Antibody Fv design against a bacterial protein-tyrosine-phosphatase

The target is a bacterial protein-tyrosine-phosphatase, and the binder is an antibody Fv.

Target sequence: MNVLFVCTLNVARSVAAERMYRGTPGMSVRSAGTSERARRHVSATDVAWADRIVVFEDAHSRYLERTFGADVLARVTDVSVDDEFNARSPDLLAALRDSLVDVLGQPGAASAPD

Starting Fv: VH: QVQLQHSGGGLEQPGGSLRISCAASGFTFDDYNMSWVRQAPGKGLQWVSTINSYGDTTHYADSVRGRFTVSRDTSKNMVYLQMNSLRVEDTALYYCVKREYRKDFWGQGTLVTVSS VL: DIQMTQSPATLSVSPGETVTLSCRASQSVSKKLAWYRHKAGQAPMILVSGASSRDSGAPARFSGSGYGTEFTLTITSLQSEDFAVYYCLQYNSSPRTFGQGTKVEVK

Structure prediction before any mutation:
Amino acid sequence: MNVLFVCTLNVARSVAAERMYRGTPGMSVRSAGTSERARRHVSATDVAWADRIVVFEDAHSRYLERTFGADVLARVTDVSVDDEFNARSPDLLAALRDSLVDVLGQPGAASAPD
Amino acid sequence: QVQLQHSGGGLEQPGGSLRISCAASGFTFDDYNMSWVRQAPGKGLQWVSTINSYGDTTHYADSVRGRFTVSRDTSKNMVYLQMNSLRVEDTALYYCVKREYRKDFWGQGTLVTVSS
Amino acid sequence: DIQMTQSPATLSVSPGETVTLSCRASQSVSKKLAWYRHKAGQAPMILVSGASSRDSGAPARFSGSGYGTEFTLTITSLQSEDFAVYYCLQYNSSPRTFGQGTKVEVK
């Protein structure tokens, strides 16, 4: 399953989410930003690659819809994580775990029984 | 152990200025957002200001925007609230708050009194 | 700013009763809603975050529910320490905003 995380600048929320899920069995992850000033600007290739697209606020969904067409929204989930944390913040990691586990499952988790 | 030590409260006249401070210890200061919350006498809690862990993003309640400035000094583990153009309505107990995503740590508060 | 409206303003009840407090947001805050108990002379204590997730330090008698604009906090079997003021806080949008509070007092 290919998961694309998209925030505005690709420096905090989407990078931390990608880092959190990197190495998760059965999952390939990327991150990008909606801003032209983003560290890595989201591309049509990224959107075509993704099975699921995770965003952090409504503005991200609207950008993807405007730029790549309304059909992309069927693959988009907005998990509503505020842009108040830096990439290394324990609070960002806690917010992402709280918001993403219900959508993507535990990061790095195998489905092995106890 | 998280410790938040307040200083700088006191009495001022309307139109005056005051800076209140919060010294943080017991955690990696640079990793956490910090906030100011106040409670006026006989009133509820009001979130006044937040500064992100990097110090480059700030938020303010409408009632203080343009008059108050939140800042932080990573070398001293300090959070500041510079309060200008003070009003009687700014009289309150001001709390420094270490924001965690689901849990807050609160200082004891410092009293600011604005009266003529 | 998002306005948070709490009701009732005051609630007079006896120990052991079950009470429900309400909080309404002026626009959607998704699930980004917290509840605090504030006893005089103490720092506020968080009870619930994410609308329904009880804080690990909060007694099991507290439960929250809601999404979007309407939220409730339920306290079952009210204890002596529960006679306090309760606040909801939205953290979906900056600035974060508290409701005006509900005072729970002994009948």
């Amino acid at each position: 399953m290919n998961v694309l995380f998209v925030c505005t600048l690709n420096v905090a929320r989407s990078v931390a989410a990608e880092r959190m899920y990197r190495g998760t069995p059965g999952m390939s992850v990327r991150s990008a930003g909606t801003s032209e000033r983003a560290r890595r600007h989201v591309s049509a290739t990224d959107v075509a690659w993704a099975d699921r697209i995770v965003v952090f606020e409504d503005a991200h969904s609207r950008y993807l819809e405007r730029t790549f067409g309304a059909d992309v929204l069927a693959r988009v989930t907005d998990v509503s994580v505020d842009d108040e944390f830096n990439a290394r913040s324990p609070d960002l990691l806690a917010a992402l775990r709280d918001s993403l586990v219900d959508v993507l499952g535990q990061p790095g988790a195998a489905s092995a029984p106890d | 152990q998280v410790q938040l030590q307040h200083s700088g409260g006191g009495l001022e006249q309307p139109g005056g200025s005051l800076r209140i401070s919060c010294a943080a210890s017991g955690f990696t200061f640079d990793d956490y957002n910090m906030s100011w919350v106040r409670q006026a006498p006989g009133k509820g809690l009001q979130w006044v200001s937040t500064i992100n862990s990097y110090g480059d993003t700030t938020h303010y309640a409408d009632s203080v925007r343009g008059r108050f400035t939140v800042s932080r000094d990573t070398s001293k583990n300090m959070v500041y609230l510079q309060m200008n153009s003070l009003r009687v309505e700014d009289t309150a107990l001001y709390y420094c708050v270490k924001r965690e995503y689901r849990k807050d740590f609160w200082g004891q508060g410092t009293l600011v009194t604005v009266s003529s | 700013d998002i306005q948070m409206t709490q009701s009732p303003a005051t609630l007079s009840v006896s120990p052991g009763e079950t009470v429900t407090l309400s909080c309404r947001a002026s626009q959607s805050v998704s699930k980004k809603l917290a509840w605090y108990r504030h006893k005089a002379g103490q720092a506020p204590m968080i009870l619930v975050s994410g609308a329904s997730s009880r804080d690990s330090g909060a007694p099991a008698r507290f439960s929250g529910s809601g999404y979007g604009t309407e939220f409730t906090l339920t306290i079952t079997s009210l204890q002596s320490e529960d006679f306090a003021v309760y606040y909801c806080l939205q953290y979906n949008s900056s600035p974060r905003t508290f409701g005006q509070g509900t005072k729970v007092e002994v009948k």

The site is largely acidic, spanning R13, F56–D58, strand residue D78, loop residues from S80 to S89, and a helix carrying D91, A94, A95 and D98. Target residues have no prefix; H: and L: mark the heavy and light chains, each numbered sequentially. All structures and outcomes here are computed, and none is measured.

Initially, H:Y101 lies against the helix, H:N33 and L:R96 engage E84, and L:K32 meets S80. Each round is compared with the template, the best design so far.

Round 1. H:D31→N (CDR-H1) and L:S93→W (CDR-L3) replace residues with no stable target contact. The pair is predicted to be damaging. No reliable pose emerges, leaving the cause unclear, and both swaps are dropped.

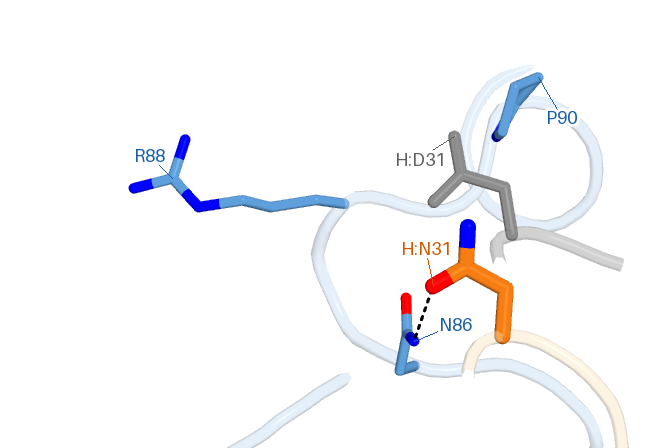
H:D31→N near target N86, R88 and P90; close-ups show old side chains gray, new ones orange and target residues blue. These views use one predicted model apiece and draw its polar contacts as dashes; only those that persist from model to model count as bonds in the text.

Round 2. H:D31→L and L:D55→A (CDR-L2) remove acids that have no lasting hold on the target. Predicted affinity is higher, and this becomes the template. The pose shifts: H:L31 rests against N86 and R88, H:Y32 hydrogen-bonds to D91, and L:K32 forms a salt bridge with D82. L:A55 stays uninvolved. Added packing and less negative charge facing an acidic site may both contribute.

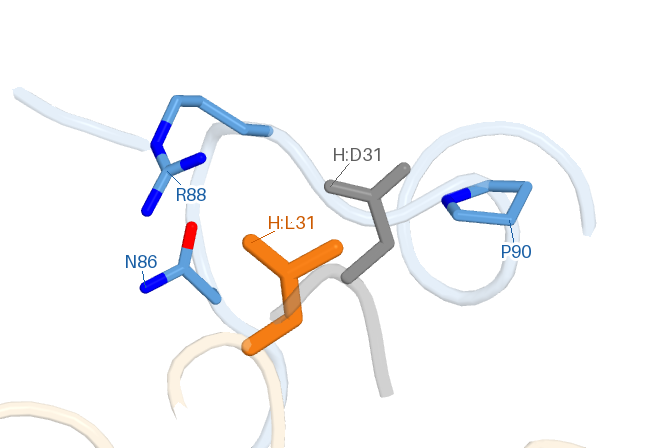
H:D31→L with target N86, R88 and P90.

Round 3. H:E100→D and H:Y101→Q both alter CDR-H3. The glutamate sits near the like-charged D91. The tyrosine packs against F85, D91, A94, A95 and D98, hydrogen-bonding to D98 and, through its own backbone, to D91. The modelled interaction gets much weaker, with no dependable pose. Glutamine probably cannot replace the ring's broad surface, though the shortened acid may also matter.

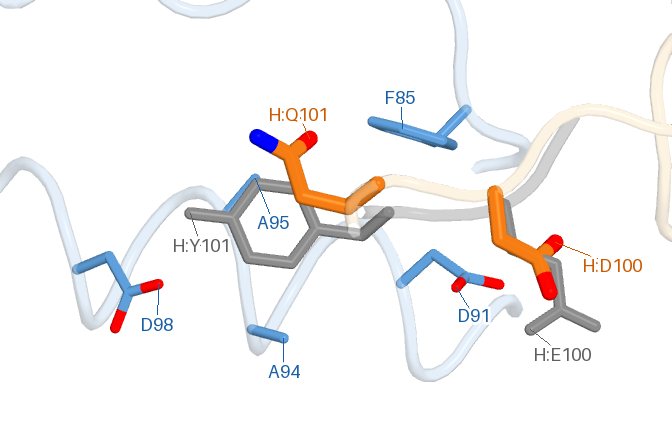
H:Y101→Q and H:E100→D, overlaid on the earlier pose, with target F85, D91, A94, A95 and D98.

Round 4. H:D30→S (CDR-H1) replaces a salt-bridge partner of R88, and L:K31→G (CDR-L1) removes a lysine that only grazes V79 and S80. Together they are expected to enhance affinity, and both enter the template. H:S30 just brushes N86, while the L:G31 backbone hydrogen-bonds to S80. L:S30 gains a hydrogen bond to D78, H:N33 packs against E84, and H:R99 pairs with D82 as L:K32 lets go of it. Glycine may let CDR-L1 settle closer, although its share is not isolated.

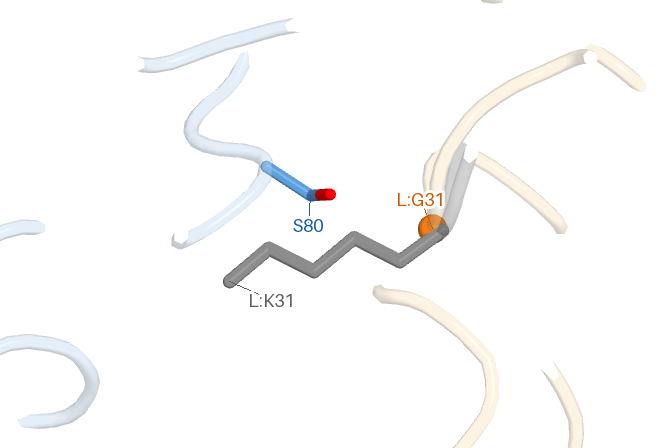
L:K31→G beside target S80, with the earlier binder overlaid on the variant's pose.

Round 5. H:N33→Q lengthens a CDR-H1 residue that packs against E84 and hydrogen-bonds to its backbone, while H:Y101→Q removes the ring on the helix. Predicted affinity is far lower, and the model cannot place the Fv reliably. Losing the ring is a plausible cause, as in round 3, but the longer amide may also fit poorly.

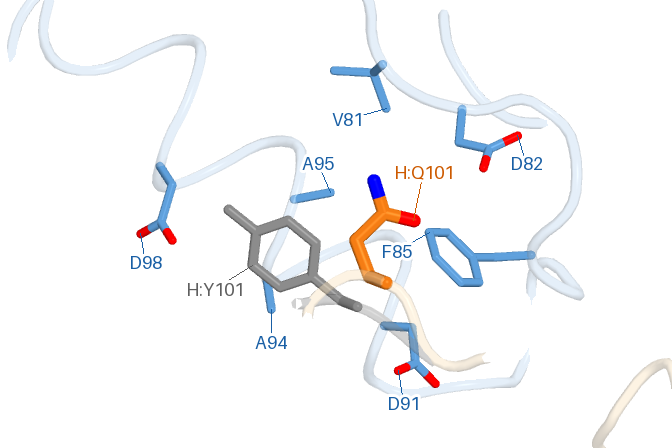
H:Y101→Q, overlaid on the earlier pose, with target V81, D82, F85, D91, A94, A95 and D98.

Round 6. H:R102→N (CDR-H3) replaces an arginine paired with D98. L:K32→Q (CDR-L1) replaces a lysine that pairs with E57 and rests on S80, close to the positive R13. These swaps are expected to hurt. H:N102 has no stable contact, and L:Q32 hydrogen-bonds to the V81 backbone. The lost salt bridges apparently outweigh that bond and any relief near R13.

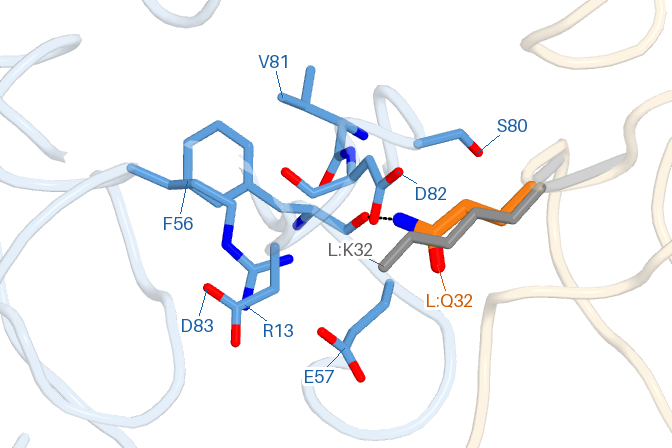
L:K32→Q with target R13, F56, E57 and S80–D83.

Round 7. H:Y101→I changes the helix contact, and L:S28→W enlarges a CDR-L1 serine that skims D58. The combination is predicted to be very damaging and yields no trustworthy pose. Isoleucine is hydrophobic but lacks both the flat ring and the hydroxyl; tryptophan might also crowd the edge of the site.

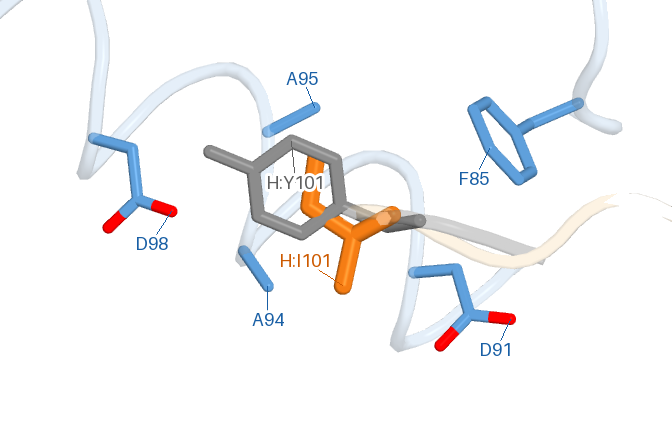
H:Y101→I with target F85, D91, A94, A95 and D98.

Round 8. H:Y101→H puts a smaller ring on the helix, and L:S28→D acidifies the serine beside D58. Predicted affinity falls sharply. Histidine keeps the tyrosine's contacts, but L:D28 brings negative charge near D58, and the L:K32–E57 salt bridge and framework L:Y67–D78 hydrogen bond disappear. Repulsion probably unsettles the light chain, though this does not clear histidine.

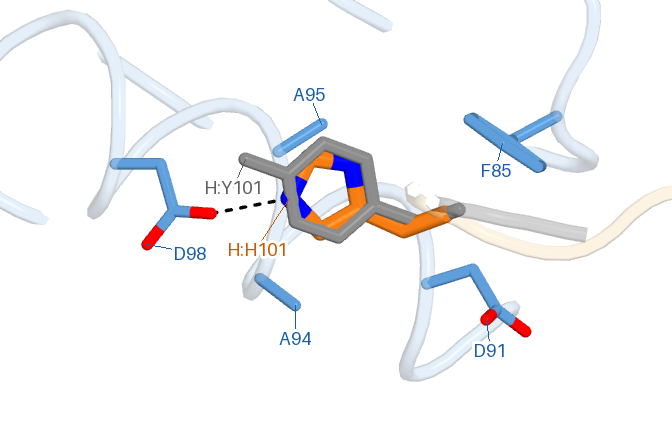
H:Y101→H with target F85, D91, A94, A95 and D98.

Round 9. L:S28→R replaces the serine skimming D58, and L:R96→V (CDR-L3) replaces a salt-bridge partner of E84. The modelled interaction gets weaker. Neither new residue holds the target, H:N33 stops packing against E84, and L:S30 and L:G31 lose their bonds to D78 and S80. L:R96 may be an anchor, though the arginine at L:28 could itself disturb CDR-L1.

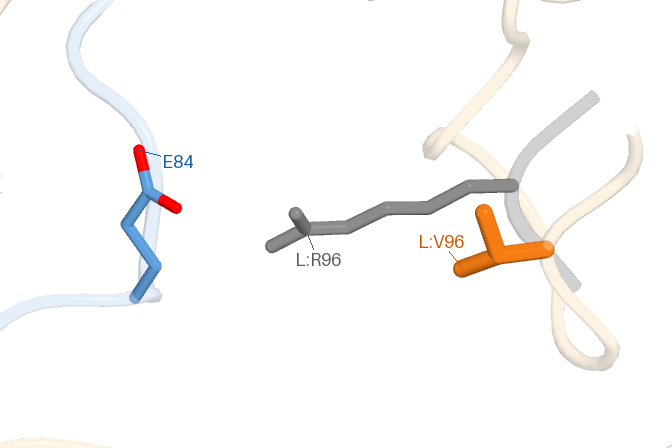
L:R96→V with target E84.

Round 10. H:Y54→N (CDR-H2) replaces a tyrosine hydrogen-bonded to N86, and L:S53→T (CDR-L2) changes a serine with no stable contact. The pair is predicted to be advantageous and is carried into the template. Neither new residue engages the target steadily, though L:S28 now packs against D58. The contacts do little to explain the gain.

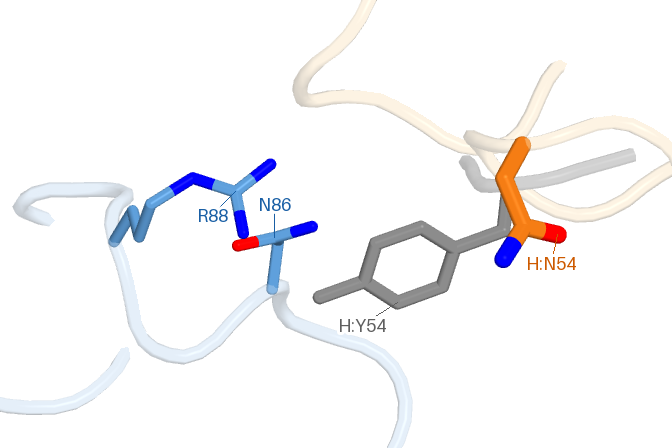
H:Y54→N with target N86 and R88.

Round 11. H:Y101→M puts a flexible chain in place of the ring on the helix. L:S30→D replaces a CDR-L1 serine that packs against E57 and hydrogen-bonds to D78 and the D58 backbone. This is expected to reduce affinity greatly, and no convincing pose remains. An aspartate among these acids would likely be repelled, compounding the loss of the ring.

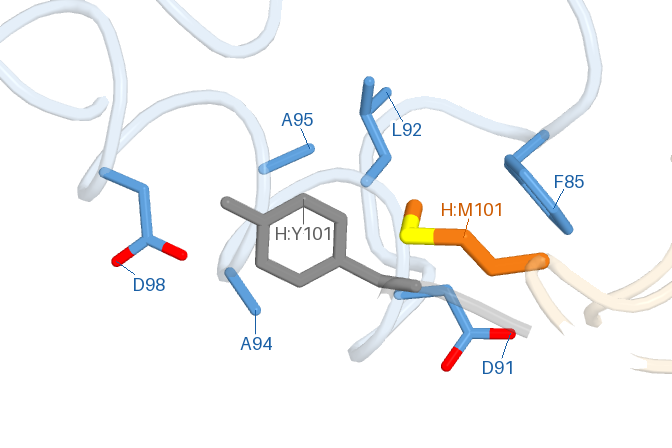
H:Y101→M with target F85, D91, L92, A94, A95 and D98.

Round 12. H:E100→I removes the charge near D91, and L:S30→V replaces the serine bonded to D58 and D78. Predicted affinity is much lower, with the pose unresolved. Valine has no hydroxyl to offer the acidic patch, and any charge relief at H:100 does not rescue the pair.

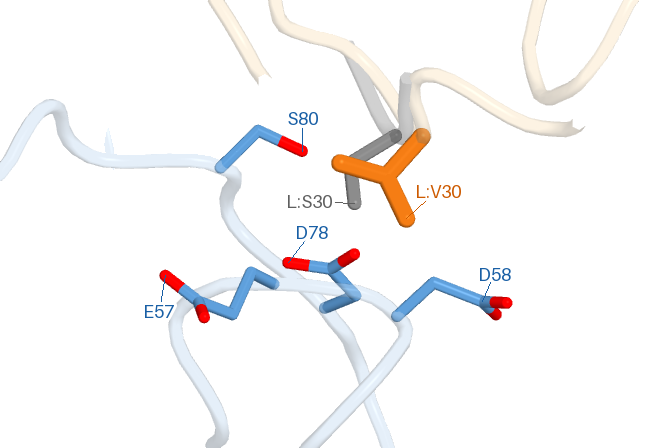
L:S30→V, overlaid on the earlier pose, with target E57, D58, D78 and S80.

Round 13. H:Y101→E acidifies the helix contact, and H:R102→K replaces an arginine that now only grazes D98. The swaps are expected to hurt badly. The model settles on no pose, plausibly because glutamate gives up the ring and brings negative charge between D91 and D98.

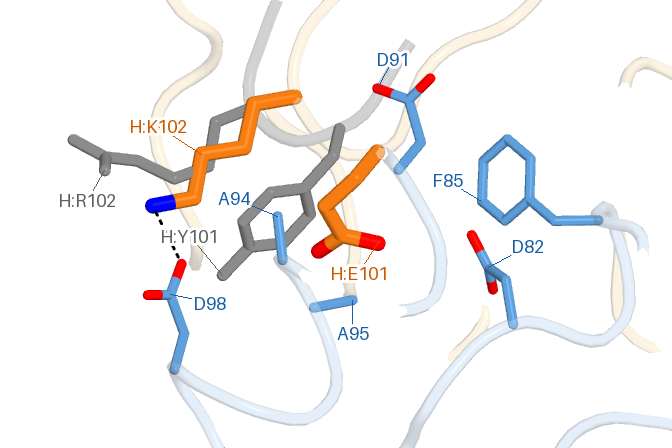
H:Y101→E and H:R102→K with target D82, F85, D91, A94, A95 and D98.

Round 14. H:E100→D shortens the acid near D91, and L:G31→S adds a side chain where the backbone bonds to S80. Small as they are, these changes are predicted to be severely damaging, leaving no reliable pose. L:31 may need glycine's compactness, or CDR-H3 may depend on the longer glutamate.

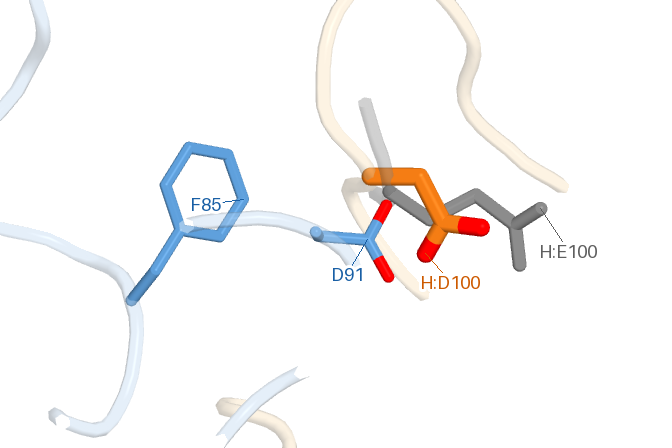
H:E100→D with target F85 and D91.

Round 15. H:Y32→I (CDR-H1) replaces a tyrosine that packs against and hydrogen-bonds to D91, while H:Y101→K replaces the one along the helix. The modelled interaction becomes far weaker, and placement is uncertain. Lysine's charge suits nearby acids in principle but seemingly cannot offset losing both rings.

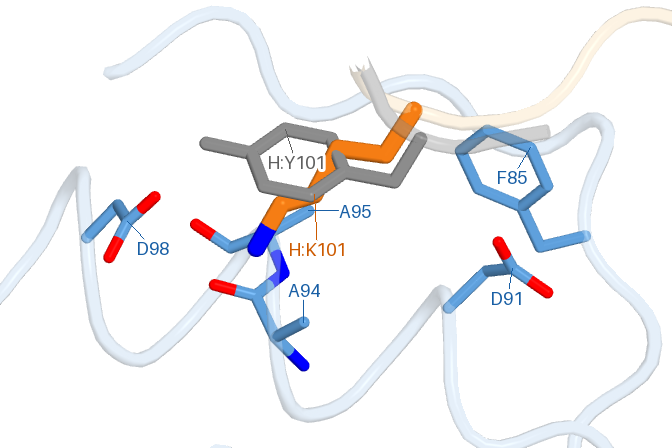
H:Y101→K, overlaid on the earlier pose, with target F85, D91, A94, A95 and D98.

Round 16. H:E100→L and H:Y101→T replace the acid near D91 and its neighbor on the helix. A large drop in affinity is predicted, without a credible pose. Threonine retains a hydroxyl but is probably too short to span F85 to D98.

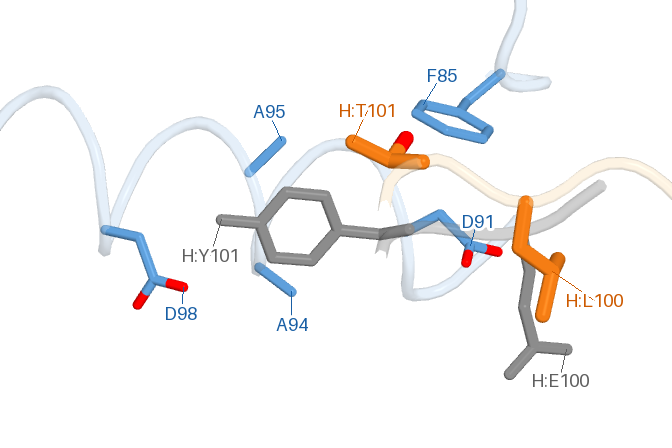
H:Y101→T and H:E100→L, overlaid on the earlier pose, with target F85, D91, A94, A95 and D98.

Round 17. H:L31→T replaces the leucine now resting on R88 and S89, and H:Y101→R puts a long cation in the ring's place. Expected affinity is far lower, and the Fv finds no secure position. Both swaps give up nonpolar packing surface, which charge apparently does not replace.

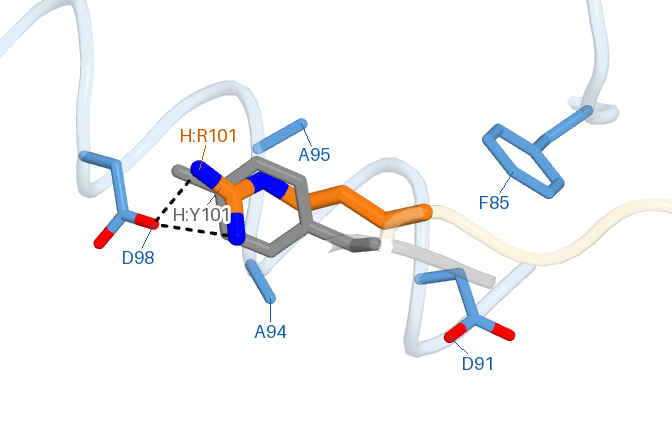
H:Y101→R with target F85, D91, A94, A95 and D98.

Round 18. H:E100→N neutralizes the acid near D91, and L:Y91→W enlarges a CDR-L3 ring packed against D82. The pair is expected to reduce affinity sharply, and no dependable pose results. Tryptophan may be too bulky, or the glutamate may have a role its contacts do not reveal.

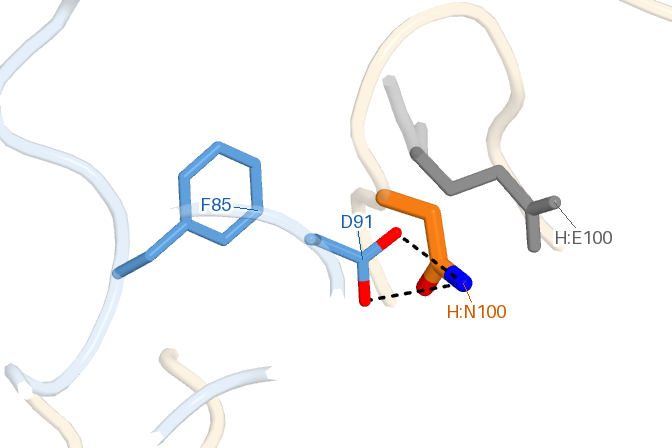
H:E100→N with target F85 and D91.

The best design is the round 10 template, carrying H:D30→S, H:D31→L, H:Y54→N, L:K31→G, L:S53→T and L:D55→A. Its predicted affinity is far higher than the starting Fv's, with moderate confidence in the interface.

Final Fv: VH: QVQLQHSGGGLEQPGGSLRISCAASGFTFSLYNMSWVRQAPGKGLQWVSTINSNGDTTHYADSVRGRFTVSRDTSKNMVYLQMNSLRVEDTALYYCVKREYRKDFWGQGTLVTVSS VL: DIQMTQSPATLSVSPGETVTLSCRASQSVSGKLAWYRHKAGQAPMILVSGASTRASGAPARFSGSGYGTEFTLTITSLQSEDFAVYYCLQYNSSPRTFGQGTKVEVK

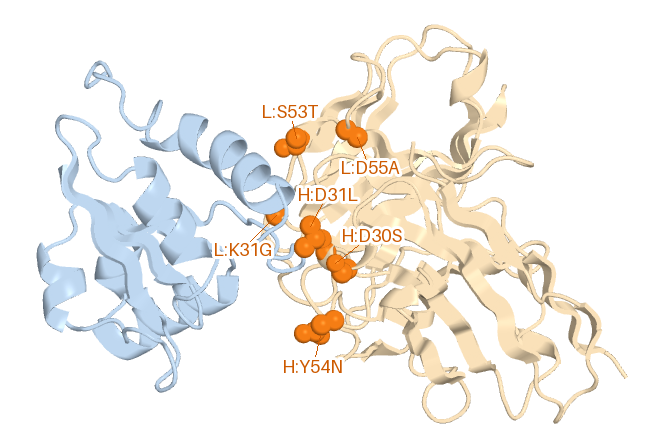
The final complex, with the target pale blue, the binder pale orange and side chains that differ from the start as orange spheres.

Because swaps always come in pairs, preferences at single positions are inferences. On the heavy chain, the predictions favor tyrosine at H:101 across F85 and the D91–D98 helix, tyrosine at H:32 against D91, and leucine at H:31 over R88 and S89. Central acids D82 and E84 suit the arginines H:R99 and L:R96, supported by packing from H:N33 and L:Y91. Along E57, D58, D78 and S80, the favored set is small serines at L:28 and L:30, glycine at L:31, lysine at L:32 and framework L:Y67.

The predictions argue against adding acids or bulk to CDR-L1, removing the cations that pair with E57 and E84, or replacing H:Y101. They also favor keeping H:E100 despite its proximity to D91, since every variant that changes it fares far worse.